# Nanobody design against the bacterial HigA family addiction module antidote protein

Target sequence: MARTPIHPGEILADELEETGLSAKKLADMIDVPPNRLYQIIAGKRSMTADTALRLGQYFGMAADFWMNLQTAYELDLARQQNGKAIQRIPKRSETAEPRPAA

Starting nanobody, numbered sequentially along the chain: EVQLVESGGGLVQPGGSLRLSCAASGFDIRYAYLSWVRQAPGKGLEWIGRITPLGTASYNPSLESLVTISRDNSKNTLYLQMNSLRAEDTATYYCARNPGLSRRPNPFDADYWGQGTTVTVSS

Predicted structure:
């Protein structure tokens, strides 16, 4: 059963709903254009380091929280799209050339 | 392997307080939605509340004044503080990991559950 990868914007959207804060108000508070946050929340824009730092300051979390979510999203998406091809790549230990074979 | 292990249950007098713990392993609670759920003897499951990856807790409105959900990320542990306990709070208490898709439609939608810890509120 494959899950849809979770974009960091989904976590942000859920948090805004939980606290009653609008994306426009958050954008004003962290000094970014509102469309940046709208697109992140919609899953159409990546969480970048600048945005992660600004959100980290506001939410009191280290910026790596948001960057780790973006990284996990990208890895999960790539595995779903290319996983079989990736799994066919031999591990370095499986391609080692023993010399001399006893 | 993902595991959730509740502890801290026991006998407590009416009006008392108790803090339950849920030790998580196999995943980092910083990135998870986690819930507390309880089941009184002979009753169905009752959702208590949840905590988001950003640490924001939300509660069943009927319990909001009695409970506080928190976590300690350095110990990978979720907590439930219960105050002013009454006999009707006697139940088995479970922690659960939610998939994080929606906070609304199914508070019992969890991919992992603990085994539970029993709280008895009695004179």
């Amino acid at each position: 059963m494959a899950r849809t990868p979770i974009h960091p914007g989904e976590i942000l959207a859920d948090e805004l709903e939980e606290t009653g804060l609008s994306a426009k108000k958050l954008a004003d508070m962290i000094d970014v254009p509102p469309n940046r946050l709208y697109q992140i929340i919609a899953g159409k824009r990546s969480m970048t380091a600048d945005t992660a730092l600004r959100l980290g300051q506001y939410f009191g979390m280290a910026a790596d929280f948001w960057m780790n979510l973006q990284t996990a999203y990208e890895l999960d998406l790539a595995r779903q799209q290319n996983g079989k091809a990736i799994q066919r790549i031999p591990k370095r230990s499986e391609t080692a050339e023993p010399r001399p074979a006893a | 392997e993902v595991q959730l292990v509740e502890s801290g249950g026991g006998l407590v007098q009416p009006g008392g307080s108790l803090r339950l713990s849920c030790a998580a392993s196999g995943f980092d609670i910083r990135y998870a939605y986690l819930s507390w759920v309880r089941q009184a003897p002979g009753k169905g499951l009752e959702w208590i509340g949840r905590i988001t990856p950003l640490g924001t807790a939300s509660y069943n409105p009927s319990l909001e004044s009695l409970v506080t959900i928190s976590r300690d990320n350095s110990k990978n542990t979720l907590y439930l503080q219960m105050n002013s306990l009454r006999a009707e709070d006697t139940a088995t208490y479970y922690c659960a990991r939610n998939p994080g898709l929606s906070r609304r439609p199914n508070p019992f939608d969890a991919d992992y559950w603990g085994q539970g810890t029993t709280v008895t509120v009695s004179s």

All structures and outcomes here are computed predictions, not measurements.

## CDR2 and the hydrophobic patch

Introducing Pro53→Phe, Leu54→Arg and Thr56→His into the nanobody is predicted to lower binding sharply. In the starting design, our first baseline, Pro53 rests on target Ile11 and Phe65, Leu54 nestles among target Glu15, Phe59, Phe65 and Trp66, and Thr56 hydrogen-bonds to that glutamate. The variant cannot be placed reliably, perhaps because this largely hydrophobic patch resists added bulk and charge.

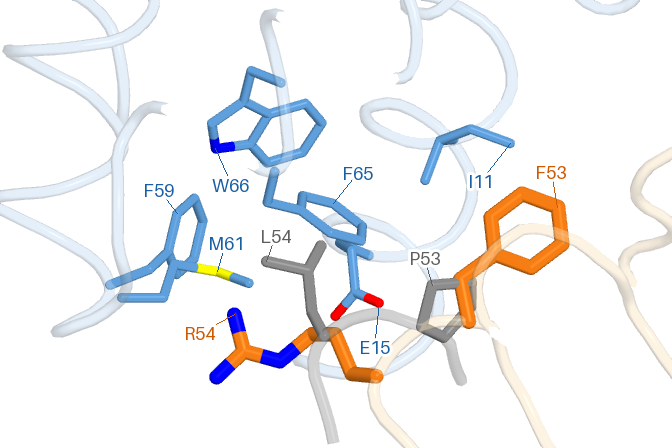
Leu54→Arg and Pro53→Phe, with old side chains gray, new ones orange, and target residues including Ile11, Phe65 and Trp66 blue. Dashes in these pictures mark polar contacts in a single prediction; the discussion ignores those that don't recur across predictions.

For Thr52→Ala, Pro53→Leu and Pro99→Asp, the predicted call is worse. Leu53 keeps proline's partners, and Asp99 in CDR3 gains a salt bridge to target Arg3. Ala52, however, gives up a hydrogen bond to target Glu15 and packing against target Glu18, which may outweigh that gain.

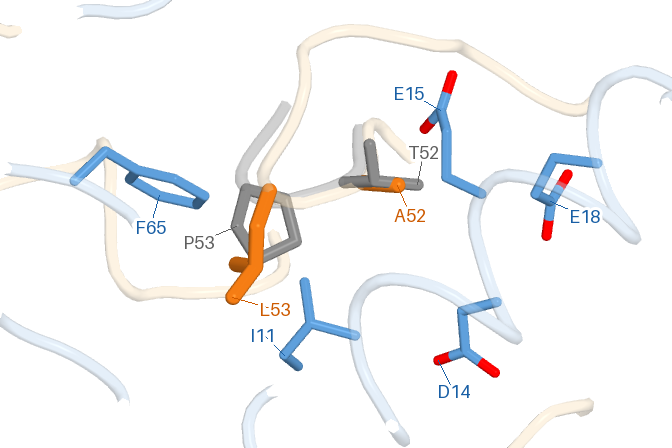
Pro53→Leu and Thr52→Ala beside target Ile11, Glu15, Glu18 and Phe65.

## CDR1 and the neighbouring loops

Should Tyr31→Lys and Arg103→Tyr be made, recognition is expected to deteriorate badly. Tyr31 in CDR1 lies against target Phe65, Asn68 and Leu69 and hydrogen-bonds to the asparagine, which lysine merely grazes. Tyr103 gains contacts with target Glu10, Ile11 and Asp14, apparently too little to compensate.

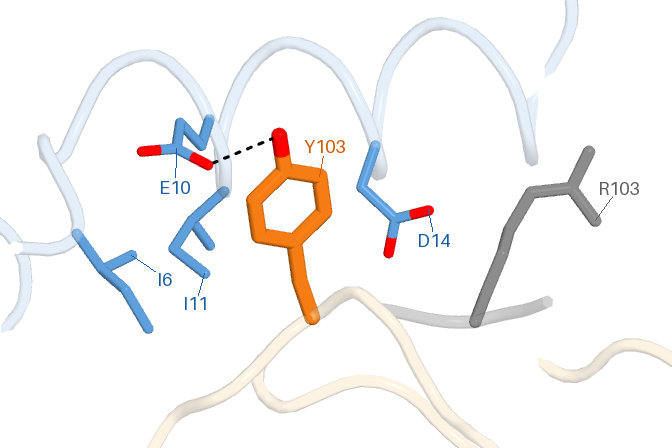
Arg103→Tyr near target Glu10, Ile11 and Asp14, with the old binder overlaid on the new pose.

As for Ser58→Glu, Arg103→Phe and Asp111→Phe, the nanobody ends up with far worse predicted binding and no dependable pose. Ser58 had hydrogen-bonded to target Glu18, so a glutamate there may be repelled. The two CDR3 residues had only skimmed the target, though their replacements could also contribute.

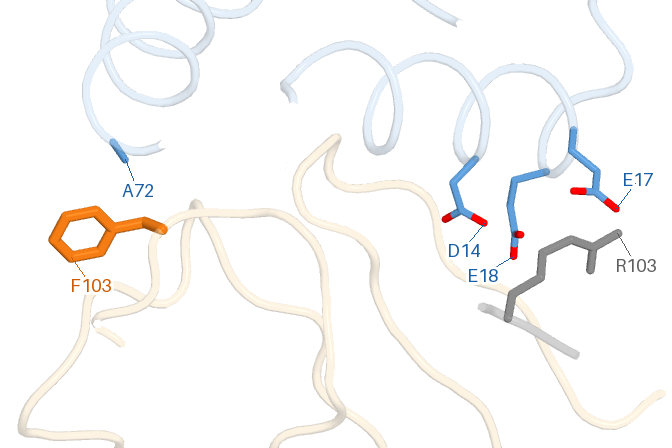
Arg103→Phe, overlaid on the baseline pose, near target Asp14, Glu17 and Glu18.

Combining Arg30→Thr, Tyr33→Leu and Arg50→Ser leaves a much weaker predicted binder, with no trustworthy placement. In the baseline, Tyr33 covers target Ile11 and hydrogen-bonds to target Asp14, while Arg50 forms salt bridges with target Asp14 and Glu18. Leucine lacks the hydroxyl and serine the charge, probably leaving those acids poorly partnered.

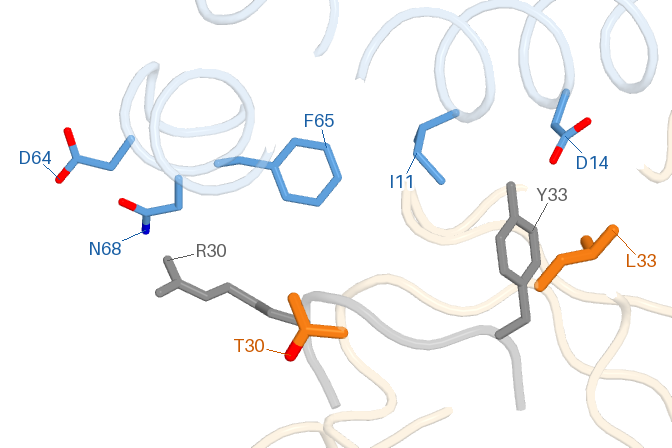
Tyr33→Leu and Arg30→Thr beside target Ile11, Asp14, Asp64 and Phe65.

At a glance, Tyr31→Glu, Leu54→Glu and Ser58→Thr seem to hurt modelled binding severely. No convincing pose emerges. Carboxylates replace side chains that lay against target Phe65, and burying them would plausibly be costly, especially with target Glu15 beside binder position 54.

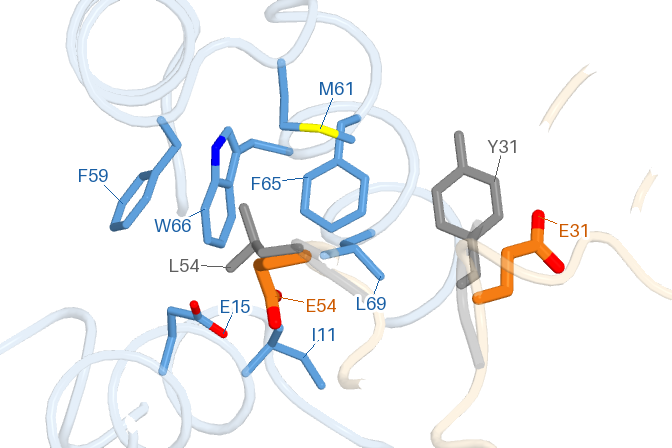
Leu54→Glu and Tyr31→Glu, overlaid on the baseline pose, near target Glu15, Phe65 and Leu69.

Introducing Arg30→Tyr, Tyr31→Leu and Arg50→Lys is predicted to lower binding greatly. Tyr30 settles onto target Phe65, but Leu31 retains only target Leu69, and Lys50 pairs with target Glu18 while losing target Asp14. Preserving hydrophobicity or charge may be insufficient without the original reach and hydrogen bonding.

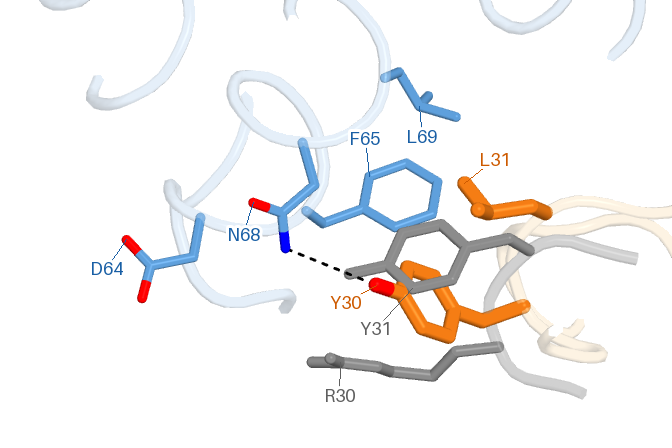
Tyr31→Leu and Arg30→Tyr beside target Phe65, Asn68 and Leu69.

For Arg30→Met, Leu54→Asp and Arg103→Asn, the computed call is far worse, and the pose is uncertain. The arginines made only glancing contacts, whereas Leu54 sat among the target's aromatics. Aspartate, like arginine and glutamate before it, probably suits that site poorly, although none was tried alone.

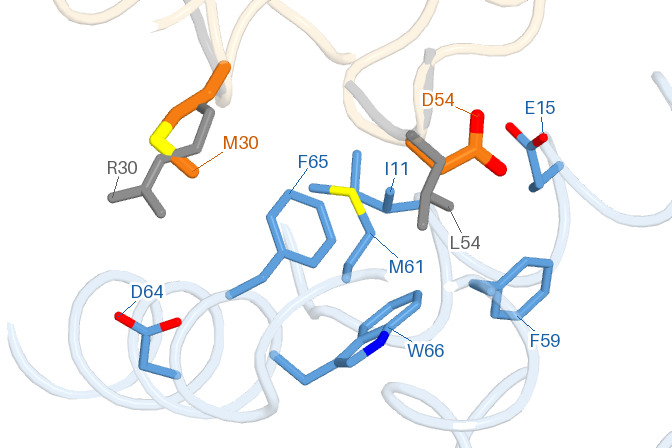
Leu54→Asp and Arg30→Met, overlaid on the baseline pose, near target Phe59, Phe65 and Trp66.

## CDR3 and the rim of the hydrophobic patch

Should Ser102→Arg, Arg103→Gly and Phe108→Ile be made, predicted recognition continues essentially unaltered. Arg102 reaches target Glu10, Gly103 drops faint contacts with target Asp14 and Glu17, and binder position 108 stays unengaged. These look like peripheral exchanges, and the starting design remains the baseline.

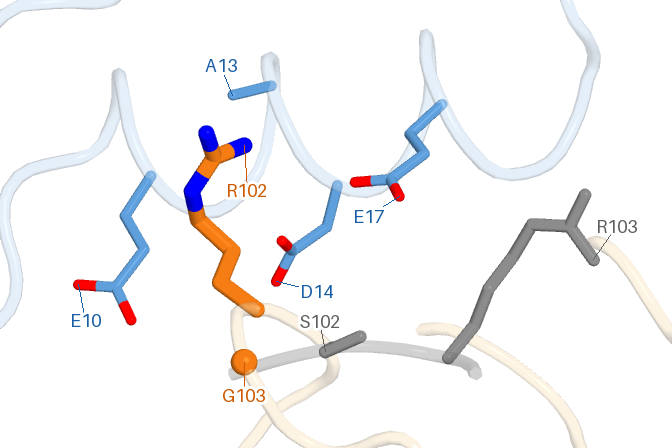
Arg103→Gly and Ser102→Arg near target Glu10, Asp14 and Glu17, with the old binder overlaid on the new pose.

As for Arg30→Ile and Gly100→Arg, the nanobody is predicted to end up binding better. Where Arg30 only brushed the surface, Ile30 sits against target Met61 and Phe65, plausibly extending the hydrophobic interface. Arg100 newly reaches target Ile6, and binder Arg97 no longer lies near the like-charged target Arg3. Both mutations enter the baseline.

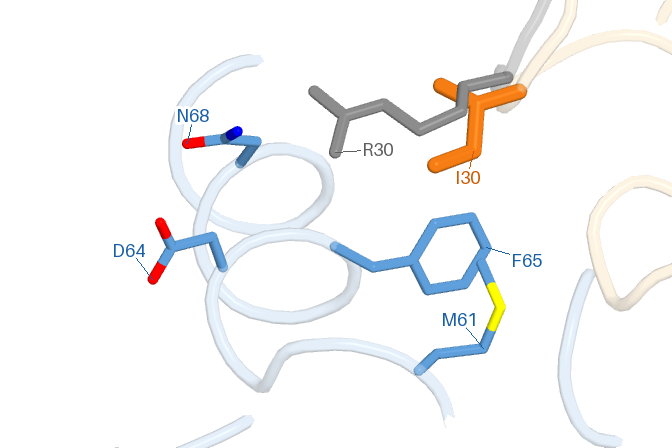
Arg30→Ile beside target Met61, Asp64, Phe65 and Asn68.

Pairing Tyr31→Lys with Pro53→Trp leaves a weaker binder in the prediction. Lys31 holds none of tyrosine's contacts, and Trp53 meets target Ile6, Ile11 and Leu69 but leaves target Phe65. The pose shifts, perhaps to accommodate the larger ring, and binder Ile30 loses target Met61.

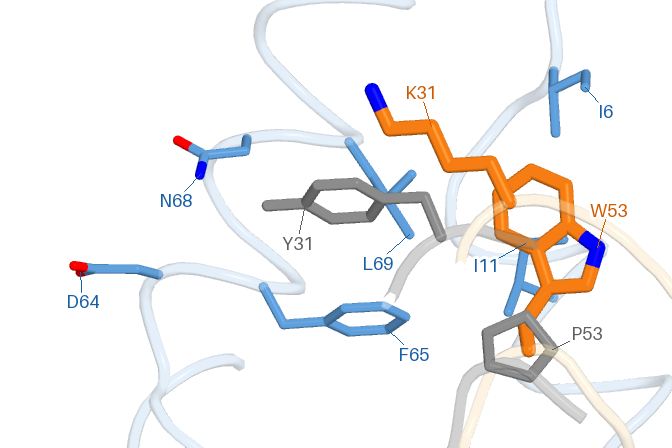
Pro53→Trp and Tyr31→Lys beside target Ile6, Ile11, Phe65 and Leu69.

On a quick look, Asn98→Gly, Arg100→Gly and Arg104→Asn seem neutral for predicted binding. Arg100's contact with target Ile6 and Arg104's salt bridge to target Glu17 disappear, but binder Leu101 and Ser102 gain hydrogen bonds to target Asp14, possibly compensating. The baseline stands.

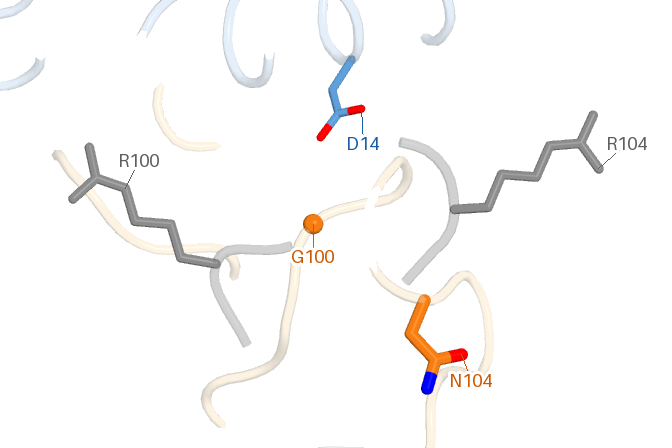
Arg100→Gly and Arg104→Asn near target Asp14, with the old binder overlaid on the new pose.

## The acidic helix

Introducing Thr52→Tyr, Pro99→Arg and Arg104→Ser is expected to raise binding. Tyr52 trades threonine's hydrogen bond to target Glu15 for one to target Glu18, and lies across that residue and target Asp14. Neither Arg99 nor Ser104 makes lasting contact, but binder Leu101 gains target Ile11, and binder Arg103 takes over from Arg50 in pairing with target Glu18. The benefit may lie in this wider rearrangement, and all three mutations are carried forward.

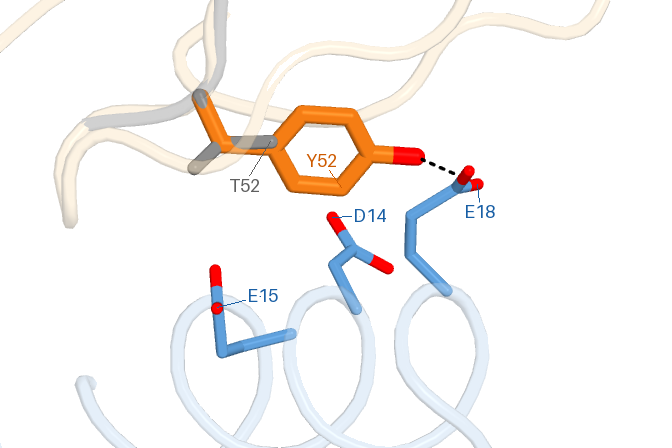
Thr52→Tyr beside target Asp14, Glu15 and Glu18.

For Ser102→Arg, Arg103→Trp and Pro107→Glu, the predicted call is better. Arg102 turns a glancing contact into packing and a salt bridge with target Glu10. Trp103 abandons salt bridges to target Glu17 and Glu18 and only skims target Arg3 and Thr4, while binder position 107 remains unengaged. Pairing with target Glu10 may help, but the contacts do not fully explain the net gain. All three join the baseline.

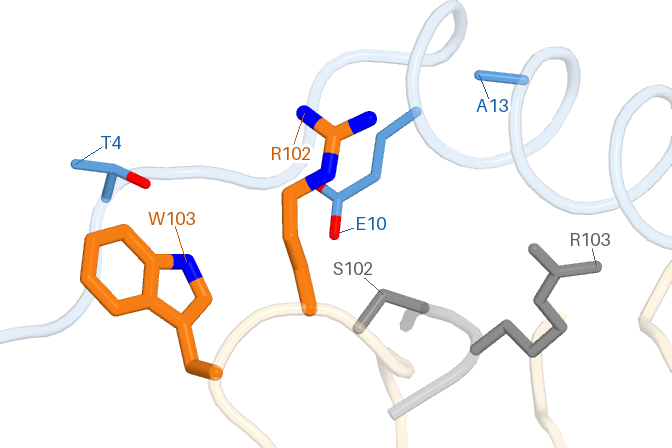
Arg103→Trp and Ser102→Arg near target Thr4, Glu10 and Ala13, with the old binder overlaid on the new pose.

## Contacts across the three loops

Should Ile30→Val, Ser58→Pro and Asp109→Glu be made, modelled recognition deteriorates steeply. The shorter Val30 keeps target Phe65 but loses target Met61. Pro58 still meets target Glu18, although nearby binder Thr56 loses target Thr19, and binder position 109 has no steady partner. These losses look small for such a drop, so proline may also strain CDR2.

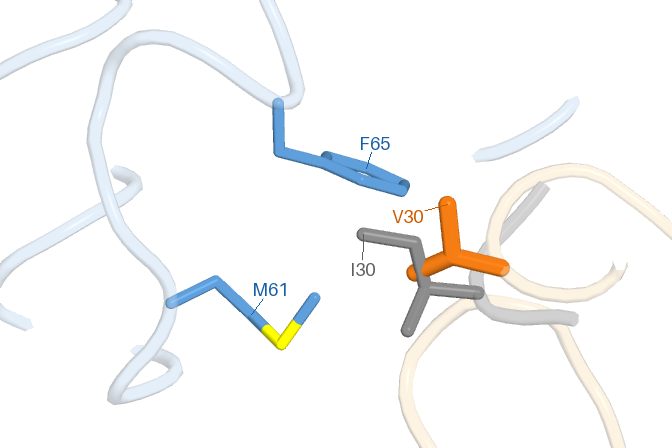
Ile30→Val beside target Met61 and Phe65.

As for Tyr33→His and Arg100→Phe, predicted binding ends up far worse. His33 loses target Ile11 and the hydrogen bond to target Asp14. By this round, baseline Arg100 hydrogen-bonds to the backbone of target Thr4, leans on target Ile6 and forms a salt bridge with target Glu10; phenylalanine does none of this. Binder Leu101 and Arg102 pick up target Ile6, apparently an inadequate replacement.

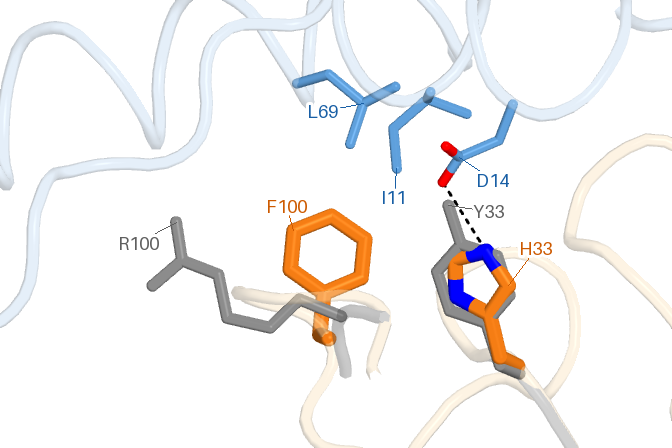
Arg100→Phe and Tyr33→His near target Ile11, Asp14 and Leu69, with the old binder overlaid on the new pose.

Together, Tyr52→Thr, Arg100→Gly and Arg102→Ser leave a far weaker predicted binder. The pose shifts, with Thr52 regaining target Glu15 and binder Arg50 regaining target Glu18. However, the CDR3 salt bridges to target Glu10 vanish, and binder Arg97 again approaches target Arg3. Gly100 was tolerated earlier, so any cost it carries probably depends on its neighbours.

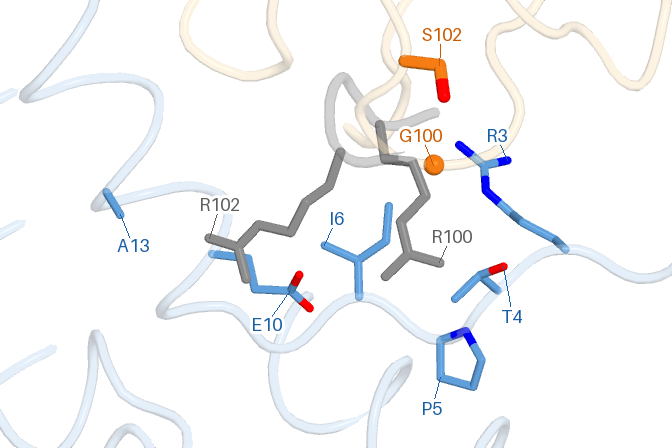
Arg100→Gly and Ser102→Arg beside target Arg3, Thr4, Ile6 and Glu10.

In brief, Pro53→His, Leu54→Arg and Arg100→Trp seem to hurt computed binding heavily, and no reliable pose is found. Polar groups replace side chains that rested on target Phe65, and tryptophan cannot reproduce arginine's salt bridge to target Glu10. Disruption at either site could be responsible.

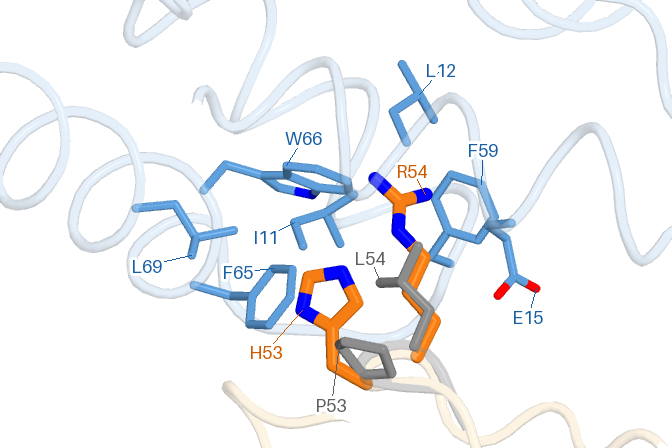
Leu54→Arg and Pro53→His, overlaid on the baseline pose, near target Ile11, Phe59, Phe65 and Trp66.

## The whole interface

The best design carries Arg30→Ile, Thr52→Tyr, Pro99→Arg, Gly100→Arg, Ser102→Arg, Arg103→Trp, Arg104→Ser and Pro107→Glu. It is predicted to bind far better than the start, with a confidently modelled interface.

Its sequence: EVQLVESGGGLVQPGGSLRLSCAASGFDIIYAYLSWVRQAPGKGLEWIGRIYPLGTASYNPSLESLVTISRDNSKNTLYLQMNSLRAEDTATYYCARNRRLRWSPNEFDADYWGQGTTVTVSS

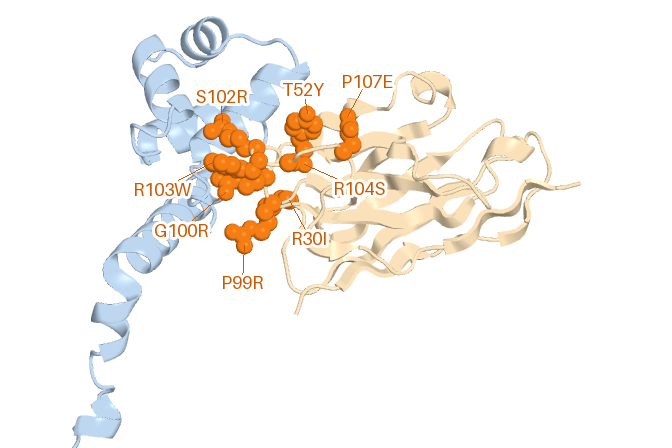
The final complex, with the target pale blue, the binder pale orange, and side chains that differ from the start as orange spheres.

The predictions favor a binder that surrounds target Phe65 with hydrophobic side chains: an isoleucine at 30 that also reaches target Met61, a tyrosine at 31 that also hydrogen-bonds to target Asn68, a compact proline at 53 and a leucine at 54.

Along the acidic helix, they favor side chains that both pack and hydrogen-bond: Tyr33 with target Asp14, Tyr52 with target Glu18, and Thr56 with target Glu15, with binder Arg50 and Ser58 retained. In CDR3, they favor arginines at 100 and 102 facing target Glu10.

They disfavor designs with charge at binder positions 31 or 54, bulk at 53, glutamate or proline at 58, or smaller replacements for Tyr31 and Tyr33. Because every round combined mutations, each of these single-position preferences remains an inference.